Mutating an antibody Fv against an HxlR-type protein

The target is an HTH hxlR-type domain-containing protein from Lactobacillales: MEKERCLRELALPLLGKWSIFIVLTLSEEEMYFAQLEREIGMISRKMLSQTLNDLIEIHIVYKKGESSTGQKTYYGLTPLGKSLLPHVYGLKNWMIANEEFLRKK

The starting Fv, with heavy (HC) and light (LC) chains each numbered sequentially, is: VH: QVELVQSGAEVKKPGESLKISCKGSGYSFQYKPVGWVRQAPGKGLEWMGIINLFNGDIRYSPSFQGQVTISADKSISTAYLQWSSLKASDTAMYYCATEGPLTPAFRYWGQGTLVTVSS VL: DIALTQPASVSGSPGQSITISCTGTSSDLGRRKDISWYQQHPGKAPKLMIYDVSRRASGVSNRFSGSKSGNTASLTISGLQAEDEADYYCSSSDLSKRSYVFGGGTKLTVL

Predicted complex (target, then binder):
């Protein structure tokens, strides 16, 4: 039985607390897990791992160099993930342009 | 890998026009701002202005408003700084720079363009 | 507009720690989170060392640390080495106005 995908289910991996920040951070280069943790800041290792796995499942992020022996793994944006960048930057620039109205008073 | 490559050194006379360039590669140039920073000989860094390549917005430092023109051509991933009439006081090193993904700090810098204006 | 004041020079001996201060001319620096530090060696472009007050840029030694207390930001370099001899600039930005300011710079001499 194939599950019908609704817009909410499609959107959930992309609308996580950290999802857009991870996409932005990976837009410039591949990174190790520890680099991502440091660049994003204030994210737990558990949450970073979970969000990366969610983004991998929807083919936005790829994982490279995985080893069960603890060897470092790299993460990067797939071609589909890179195609998301115009929309992610659009949101970022919209927020910057409207920062005065979005700011709590 | 992110690179910003600037046009070569210039030797000019007062009153001449000049346009220098900054070409970005290895990143999404069209979505990130490009800032310009001046450094007069033996002096500190001075922010001149910034262009937001996503929407075309340009902001100038009050000290440089009306003194220079900032522009860009997204089709060739290039930002520009230009003078219509150079002065001897325009002699300086000029850097272009762009932000990192999550901070307005200038993470990436061009190599600089030395502009010398003398008679 | 905010102005940032740095000492013109500081010096230290190899292996010691030094601190470079950056003080705003108004209380606004105390509220700002977009505070960064740049290192510049002679003839080279500036290099981002610290951003968001205390975060080290990629590839920057953990000997470099940043902090802020009140209206003063500080860059601390521990285990001072000869290659740390350079000019250091603090900077701050206002995201909504897309404006930036640099401090006047501090020349670090390693004796």
């Amino acid at each position: 039985m194939e599950k019908e995908r609704c817009l909410r289910e499609l959107a959930l991996p992309l609308l996580g607390k950290w999802s857009i920040f991870i996409v932005l951070t990976l837009s410039e280069e591949e990174m190790y897990f520890a680099q991502l943790e440091r660049e994003i800041g204030m994210i737990s290792r558990k949450m970073l791992s979970q969000t990366l796995n969610d983004l991998i499942e929807i083919h936005i992020v790829y994982k490279k160099g995985e080893s069960s022996t603890g060897q470092k793994t790299y993460y990067g944006l797939t071609p589909l993930g890179k195609s998301l960048l115009p929309h992610v930057y659009g949101l970022k620039n919209w927020m910057i342009a409207n920062e005065e109205f979005l700011r709590k008073k | 890998q992110v690179e910003l490559v600037q046009s070569g050194a210039e030797v000019k006379k007062p009153g001449e026009s000049l346009k220098i360039s900054c070409k970005g590669s290895g990143y999404s140039f069209q979505y990130k701002p490009v800032g310009w920073v001046r450094q007069a000989p033996g002096k500190g860094l001075e922010w001149m202005g910034i262009i937001n390549l996503f929407n075309g917005d340009i902001r100038y430092s009050p000290s440089f408003q009306g003194q220079v023109t900032i522009s860009a051509d997204k089709s060739i991933s290039t930002a520009y700084l230009q003078w219509s009439s150079l002065k001897a006081s325009d002699t300086a090193m000029y850097y272009c720079a762009t932000e990192g993904p999550l901070t307005p700090a200038f993470r990436y810098w061009g190599q600089g363009t030395l502009v010398t204006v003398s008679s | 507009d905010i102005a940032l004041t740095q000492p013109a020079s500081v010096s230290g001996s190899p292996g010691q720690s030094i601190t470079i201060s950056c003080t705003g001319t108004s209380s606004d620096l105390g509220r700002r989170k977009d505070i960064s530090w740049y290192q510049q060696h002679p003839g080279k472009a500036p290099k981002l060392m610290i951003y968001d007050v205390s975060r080290r840029a990629s590839g920057v030694s953990n000997r470099f640390s940043g902090s802020k207390s009140g209206n003063t930001a500080s860059l601390t370099i521990s285990g001072l080495q000869a290659e740390d001899e350079a000019d250091y600039y603090c900077s701050s930005s206002d995201l909504s106005k897309r404006s930036y300011v640099f401090g006047g710079g501090t020349k670090l001499t390693v004796l």

All structures and binding effects described here come from computation, and none has been measured.

1. The starting Fv serves as the template for HC p.Ser28Asn. This CDR-H1 serine only grazes target Leu85. Predicted binding is essentially unchanged, and the template stays as it is. Asparagine brushes target Ser27, Leu85 and Tyr89, probably too lightly for its extra reach to matter.

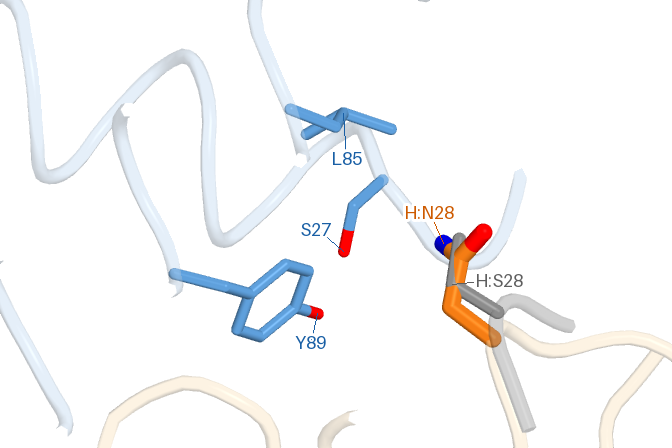
HC p.Ser28Asn is shown with the old side chain in gray, the new one in orange, and target Ser27, Leu85 and Tyr89 in blue. Throughout, dashed lines are the polar contacts of just the one model drawn; the discussion ignores those that don't recur across predictions.

2. LC p.Leu29Ile changes a CDR-L1 leucine that has no stable contact with the target. The calculation shows no preference, so leucine stays. Isoleucine also makes no lasting contact, and moving a branch on a hydrophobic side chain here appears to leave the binding surface alone.

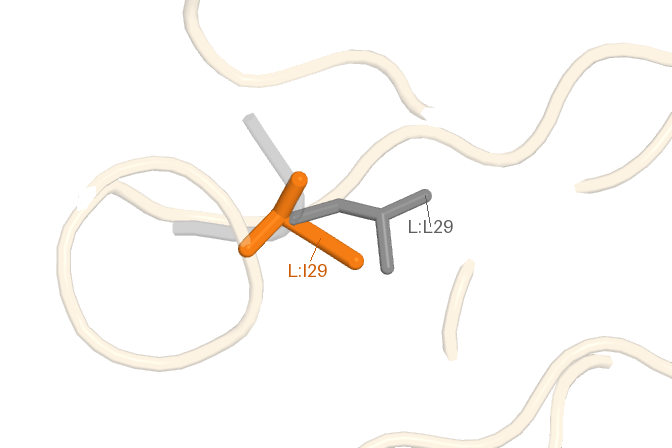
LC p.Leu29Ile is shown with no target residue near enough to draw.

3. LC p.Arg98Gln replaces a CDR-L3 arginine that skims target Asn93 and Ile96. The variant comes out level in the prediction and is not kept. Glutamine has no steady partner on the target, which suggests that the arginine's charge and faint contacts contribute little in this template.

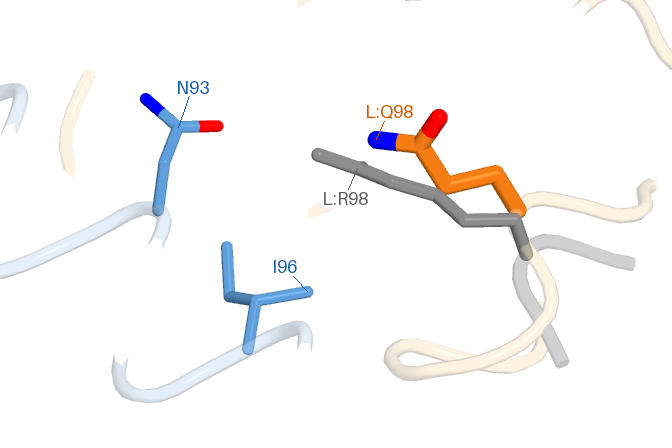
LC p.Arg98Gln is shown with target Asn93 and Ile96.

4. HC p.Tyr108Pro alters a CDR-H3 tyrosine that lies against target Glu28 and hydrogen-bonds to it. The mutation is predicted to strengthen binding, and this variant becomes the template. Proline itself makes no stable target contact, but CDR-H1 gains some: HC Tyr27 settles against target Lys82 and Leu85, and HC Ser28 against target Ser27. Removing the aromatic ring or restricting the backbone may let the heavy chain sit more closely. A residue that makes a hydrogen bond is not necessarily the best choice for the interface as a whole.

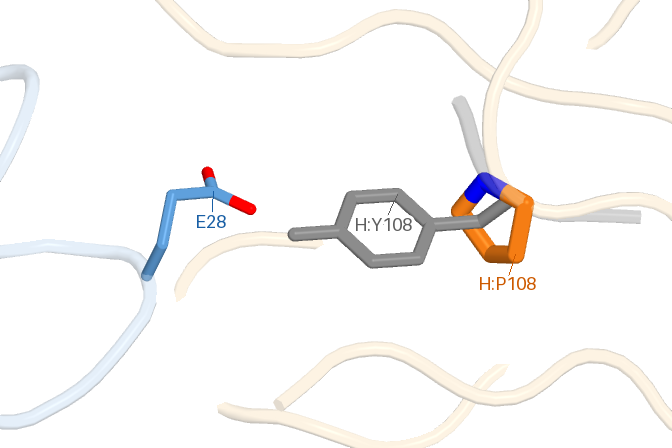
HC p.Tyr108Pro is shown with target Glu28.

5. HC p.Pro101Phe/LC p.Leu95Glu changes both CDR3 loops. HC Pro101 rests against target Leu24 and Glu28, and its backbone hydrogen-bonds to target Lys92; LC Leu95 contacts target Ile96 and Glu99. The result is a large predicted loss, and both mutations are dropped. No reliable bound arrangement emerges, so new contacts cannot be described. Phenylalanine may be too bulky for the proline's site, and glutamate may fit poorly beside the target's nonpolar Ile96 and acidic Glu99. Either or both could be responsible.

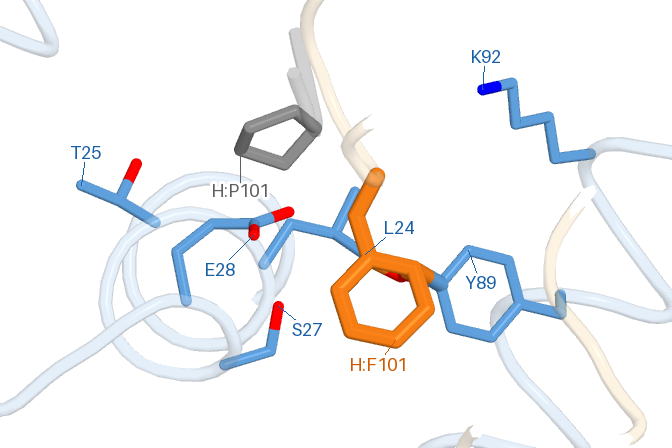
HC p.Pro101Phe is shown with target Leu24, Thr25, Ser27, Glu28, Tyr89 and Lys92.

6. LC p.Asp34Tyr puts an aromatic ring in place of a CDR-L1 aspartate that has no persistent target contact. The prediction hardly moves, and the template is retained. Tyrosine does not engage the target either, so its added surface apparently goes unused.

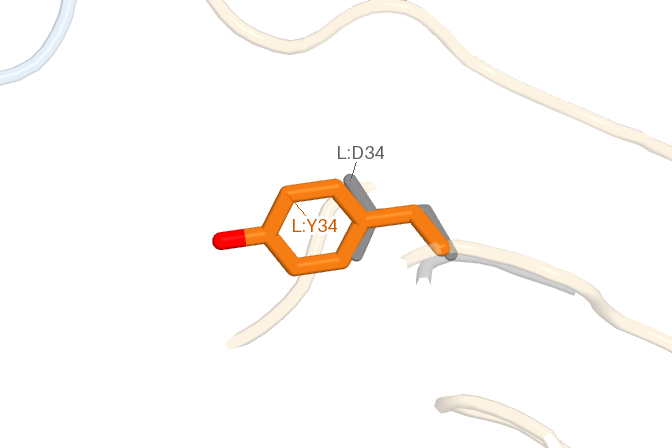
LC p.Asp34Tyr is shown with no target residue within drawing range.

7. HC p.Leu102Phe enlarges a CDR-H3 leucine nestled among target Phe21, Leu24 and Ile40. The calculation disfavors the variant, and leucine stays. Phenylalanine still meets target Phe21 and Leu24 but exchanges Ile40 for Thr25. Elsewhere, LC Arg55 loses its hydrogen bond to the backbone of target Arg38, and LC Ser58 loses its bond to the same residue. The patch is hydrophobic, yet a flat ring seems to fit it differently from a branched chain, perhaps displacing the light chain.

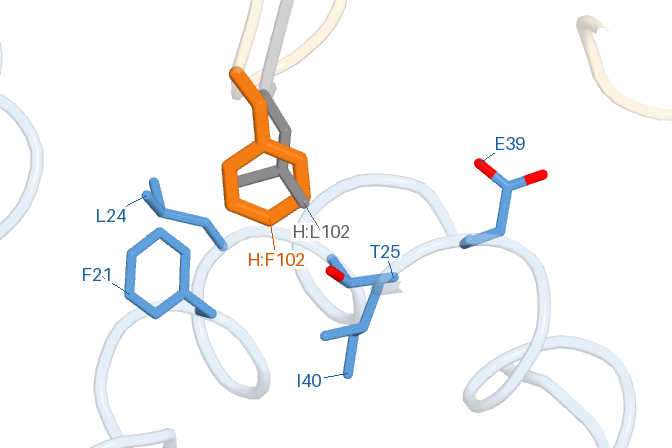
HC p.Leu102Phe is shown with target Phe21, Leu24, Thr25, Glu39 and Ile40.

8. LC p.Leu95Trp enlarges the CDR-L3 leucine that contacts target Ile96 and Glu99. This variant comes out ahead in the prediction and becomes the template. Tryptophan lies against target Lys92 and Ile96, while neighboring LC Ser96 now touches and hydrogen-bonds to target Glu99. The broad indole plausibly covers both the isoleucine and the hydrocarbon stem of the lysine. These gains appear to outweigh a new close approach of like charges, LC Arg32 and target Arg103.

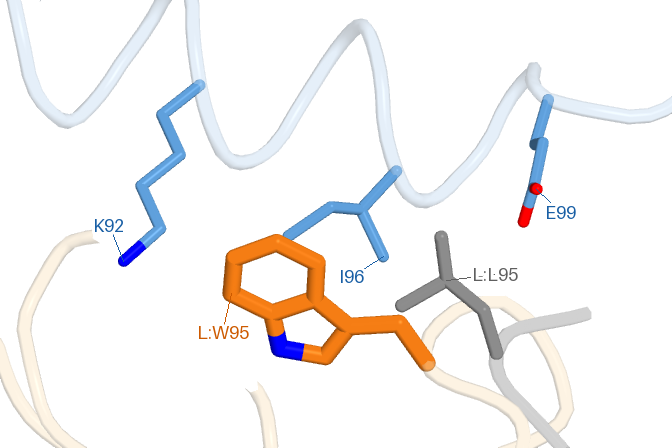
LC p.Leu95Trp is shown with target Lys92, Ile96 and Glu99.

9. HC p.Phe54Leu/p.Pro108Tyr combines a CDR-H2 mutation with a return to the original CDR-H3 tyrosine. HC Phe54 covers target Tyr89 and Gly90, whereas HC Pro108 has no steady contact. The pair is predicted to weaken binding and is set aside. Leucine meets target Asn93 instead, and tyrosine recovers its contact and hydrogen bond with target Glu28. HC Glu99 gains a salt bridge to target Lys92, HC Pro101 reaches target Thr25, and LC Tyr51 bonds to the backbone of target Glu39. However, the CDR-H1 contacts that arrived in variant 4 disappear. This supports the idea that they depend on HC Pro108, although losing the phenylalanine ring may share the blame.

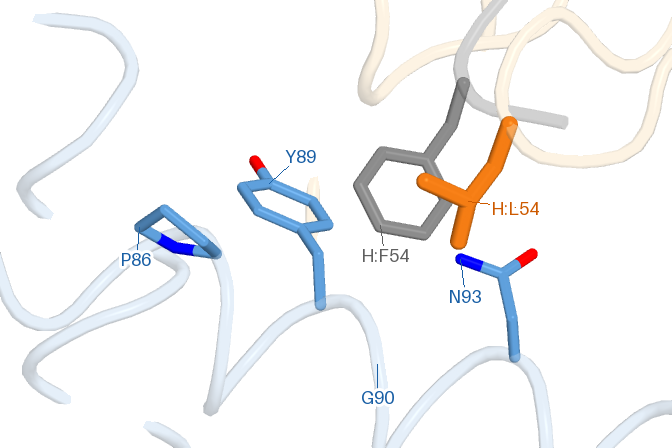
HC p.Phe54Leu is shown with target Pro86, Tyr89, Gly90 and Asn93.

10. HC p.Asn55Ser shortens a CDR-H2 asparagine in glancing contact with target Asn93. It is expected neither to help nor to hurt, and is not carried forward. Serine has no stable target contact, and HC Phe54 slips off target Gly90. Neither small change seems to carry much weight.

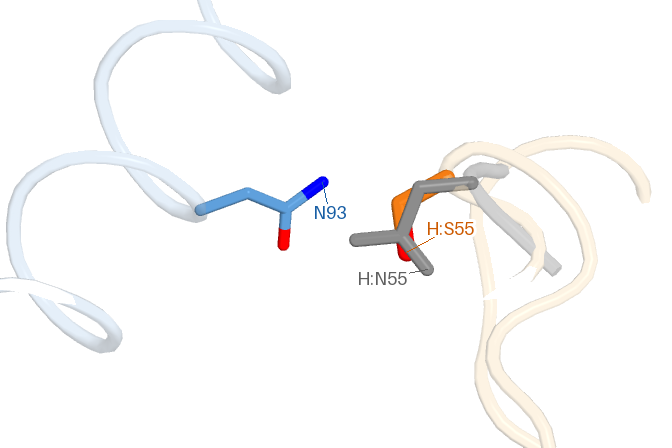
HC p.Asn55Ser is shown with target Asn93.

11. HC p.Asn52Tyr replaces a nearby CDR-H2 asparagine that hydrogen-bonds to target Asn93. The variant falls far behind in the prediction and is discarded. Tyrosine finds no steady partner, HC Tyr31 loses contact with target Leu85, and HC Phe54 leaves target Tyr89. The compact amide probably has the length and geometry needed for its bond, while the much larger ring may unsettle the neighboring loops' fit along the target helix.

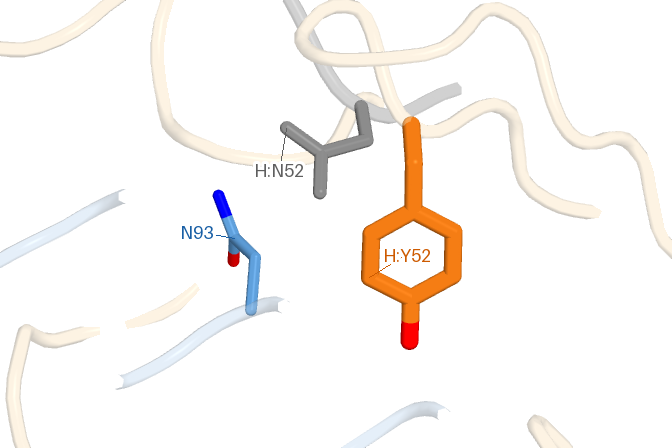
HC p.Asn52Tyr is shown with target Asn93.

12. HC p.Tyr31Phe removes the hydroxyl from a CDR-H1 ring that lies across target Leu85, Pro86 and Tyr89. The calculation rates the two about equally, so tyrosine remains. Phenylalanine keeps the same contacts, implying that the ring does the work and the hydroxyl is dispensable.

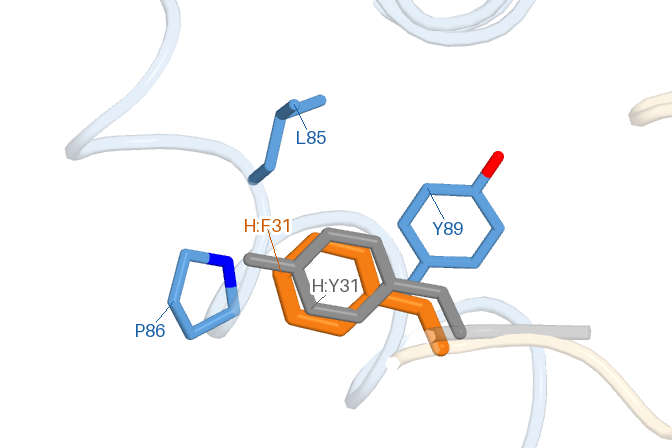
HC p.Tyr31Phe is shown with target Leu85, Pro86 and Tyr89.

13. HC p.Ser28Lys changes the CDR-H1 serine, which in the current template sits against target Ser27 and Glu28 and hydrogen-bonds to the latter. The mutation is expected to hurt binding and is not adopted. Lysine makes no lasting contact, despite the nearby acid. HC Val2 and Lys32 gain contact with target Glu28, but HC Tyr27 leaves target Lys82 and Leu85, and HC Tyr31 leaves target Pro86. A long, charged side chain may be hard to accommodate where this loop approaches the target so closely.

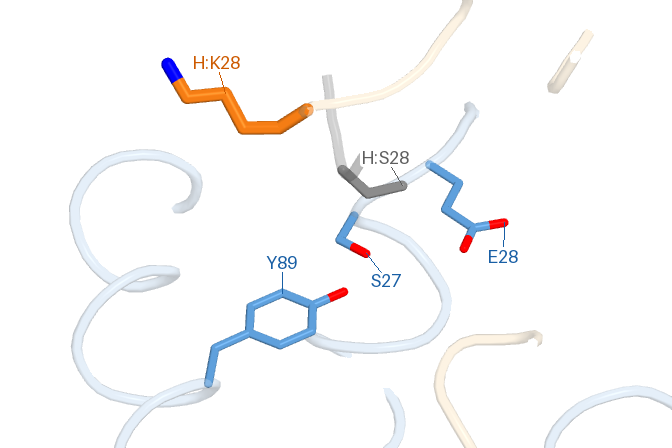
HC p.Ser28Lys is shown with target Ser27, Glu28 and Tyr89.

14. HC p.Ser28Ala/p.Pro33Val changes the same serine, with its contacts to target Ser27 and Glu28, together with a CDR-H1 proline that has no stable target contact. The pair gives a predicted gain and becomes the template. Alanine stays against target Ser27 but gives up Glu28, hydrogen bond included. Valine makes no steady contact, while HC Pro101 gains one with target Thr25. A methyl group may suit the tight space, or replacing proline may relax the loop; neither mutation is tested alone, so neither can take the credit.

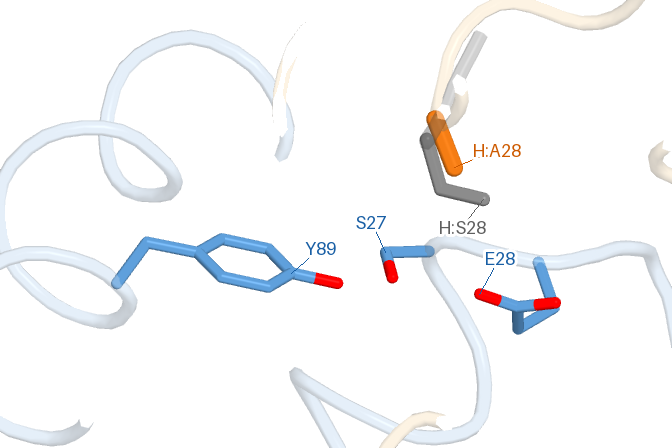
HC p.Ser28Ala is shown with target Ser27, Glu28 and Tyr89.

15. HC p.Phe54Pro replaces the CDR-H2 ring that now spans target Pro86, Tyr89 and Gly90. The calculation strongly disfavors it, and the template stands. Proline merely brushes target Asn93. The hydrogen bond from HC Asn52 to that residue is lost, as is the one from LC Arg55 to the backbone of target Arg38. Glycine in a helix leaves a shallow hollow that an aromatic ring can cover. Proline probably leaves this surface bare and may also distort the loop carrying HC Asn52.

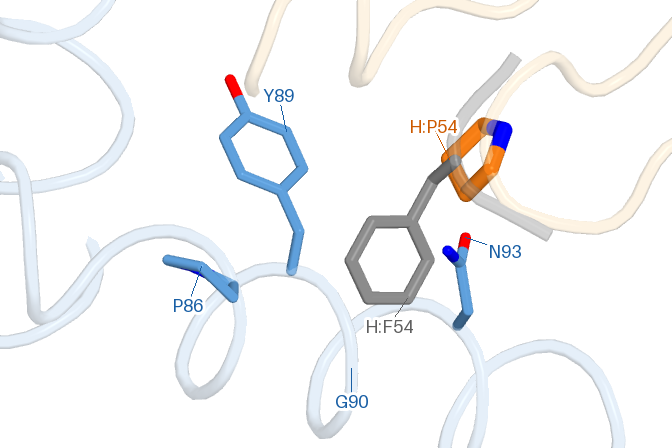
HC p.Phe54Pro is shown with target Pro86, Tyr89, Gly90 and Asn93.

16. HC p.Gly100Arg/p.Pro101Gly alters adjacent CDR-H3 residues. The glycine just grazes target Lys92; the proline fits against target Leu24, Thr25 and Glu28 and bonds through its backbone to target Lys92. This variant comes out behind in the prediction and is not kept. Arginine contacts target Glu28 and forms a salt bridge with target Glu29, while the new glycine's backbone hydrogen-bonds to target Glu28 and Lys92. HC Leu102 gains contact with target Lys92 as LC Trp95 loses it. The added polar interactions apparently fail to repay the loss of proline's snug fit and rigidity, though the two mutations cannot be judged separately.

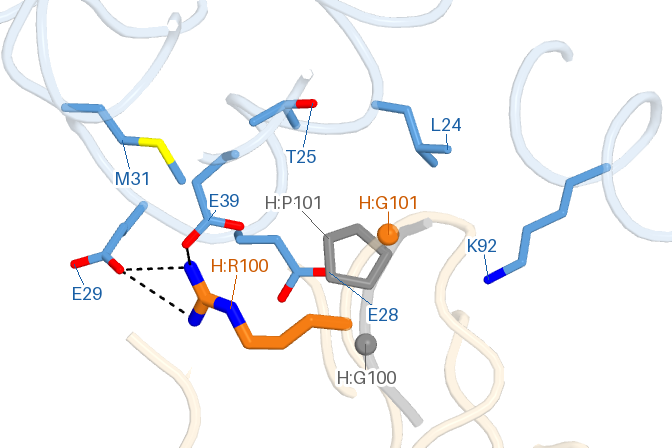
HC p.Gly100Arg/p.Pro101Gly is shown with target residues including Leu24, Thr25, Glu28, Glu29 and Lys92.

The best design overall is variant 14, which carries HC p.Ser28Ala/p.Pro33Val/p.Tyr108Pro and LC p.Leu95Trp. It comes out far ahead of the starting Fv in the prediction, and its interface is modelled with moderate confidence.

Its sequence is: VH: QVELVQSGAEVKKPGESLKISCKGSGYAFQYKVVGWVRQAPGKGLEWMGIINLFNGDIRYSPSFQGQVTISADKSISTAYLQWSSLKASDTAMYYCATEGPLTPAFRPWGQGTLVTVSS VL: DIALTQPASVSGSPGQSITISCTGTSSDLGRRKDISWYQQHPGKAPKLMIYDVSRRASGVSNRFSGSKSGNTASLTISGLQAEDEADYYCSSSDWSKRSYVFGGGTKLTVL

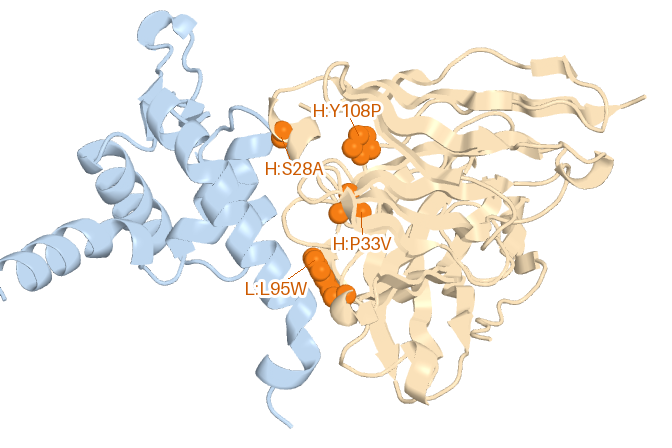
The final complex is shown with the target in pale blue, the Fv in pale orange, and the side chains that differ from the start as orange spheres.

Against this target, the predictions favor well-fitted nonpolar side chains along the helices. In CDR-H3, they favor compact HC Pro101 against target Leu24, Thr25 and Glu28, and branched HC Leu102 among target Phe21, Leu24 and Ile40. Aromatic rings suit the target's helical stretch from Lys82 to Ile96: HC Tyr27, tyrosine or phenylalanine at HC 31, HC Phe54 and LC Trp95. Proline is preferred to tyrosine at HC 108, apparently because it lets CDR-H1 approach, and a small residue suits HC 28, with alanine favored in combination with HC Val33.

Among polar contacts, the calculation favors keeping the short amide of HC Asn52 paired with target Asn93. The final model also has salt bridges from HC Lys32 to target Glu28 and from HC Arg107 to target Glu39, and hydrogen bonds from LC Arg55 to the target backbone at Arg38 through Ile40, although no variant tests these binder residues directly.

The predictions argue against a bulky ring at HC 52 or HC 102, lysine at HC 28 and proline at HC 54. Replacing HC Pro101 or placing an acid at LC 95 also looks risky, on the evidence of paired mutations only. Changes at positions with little or no target contact mostly leave predicted binding alone, and new salt bridges or hydrogen bonds are not expected to help when they come at the cost of close packing.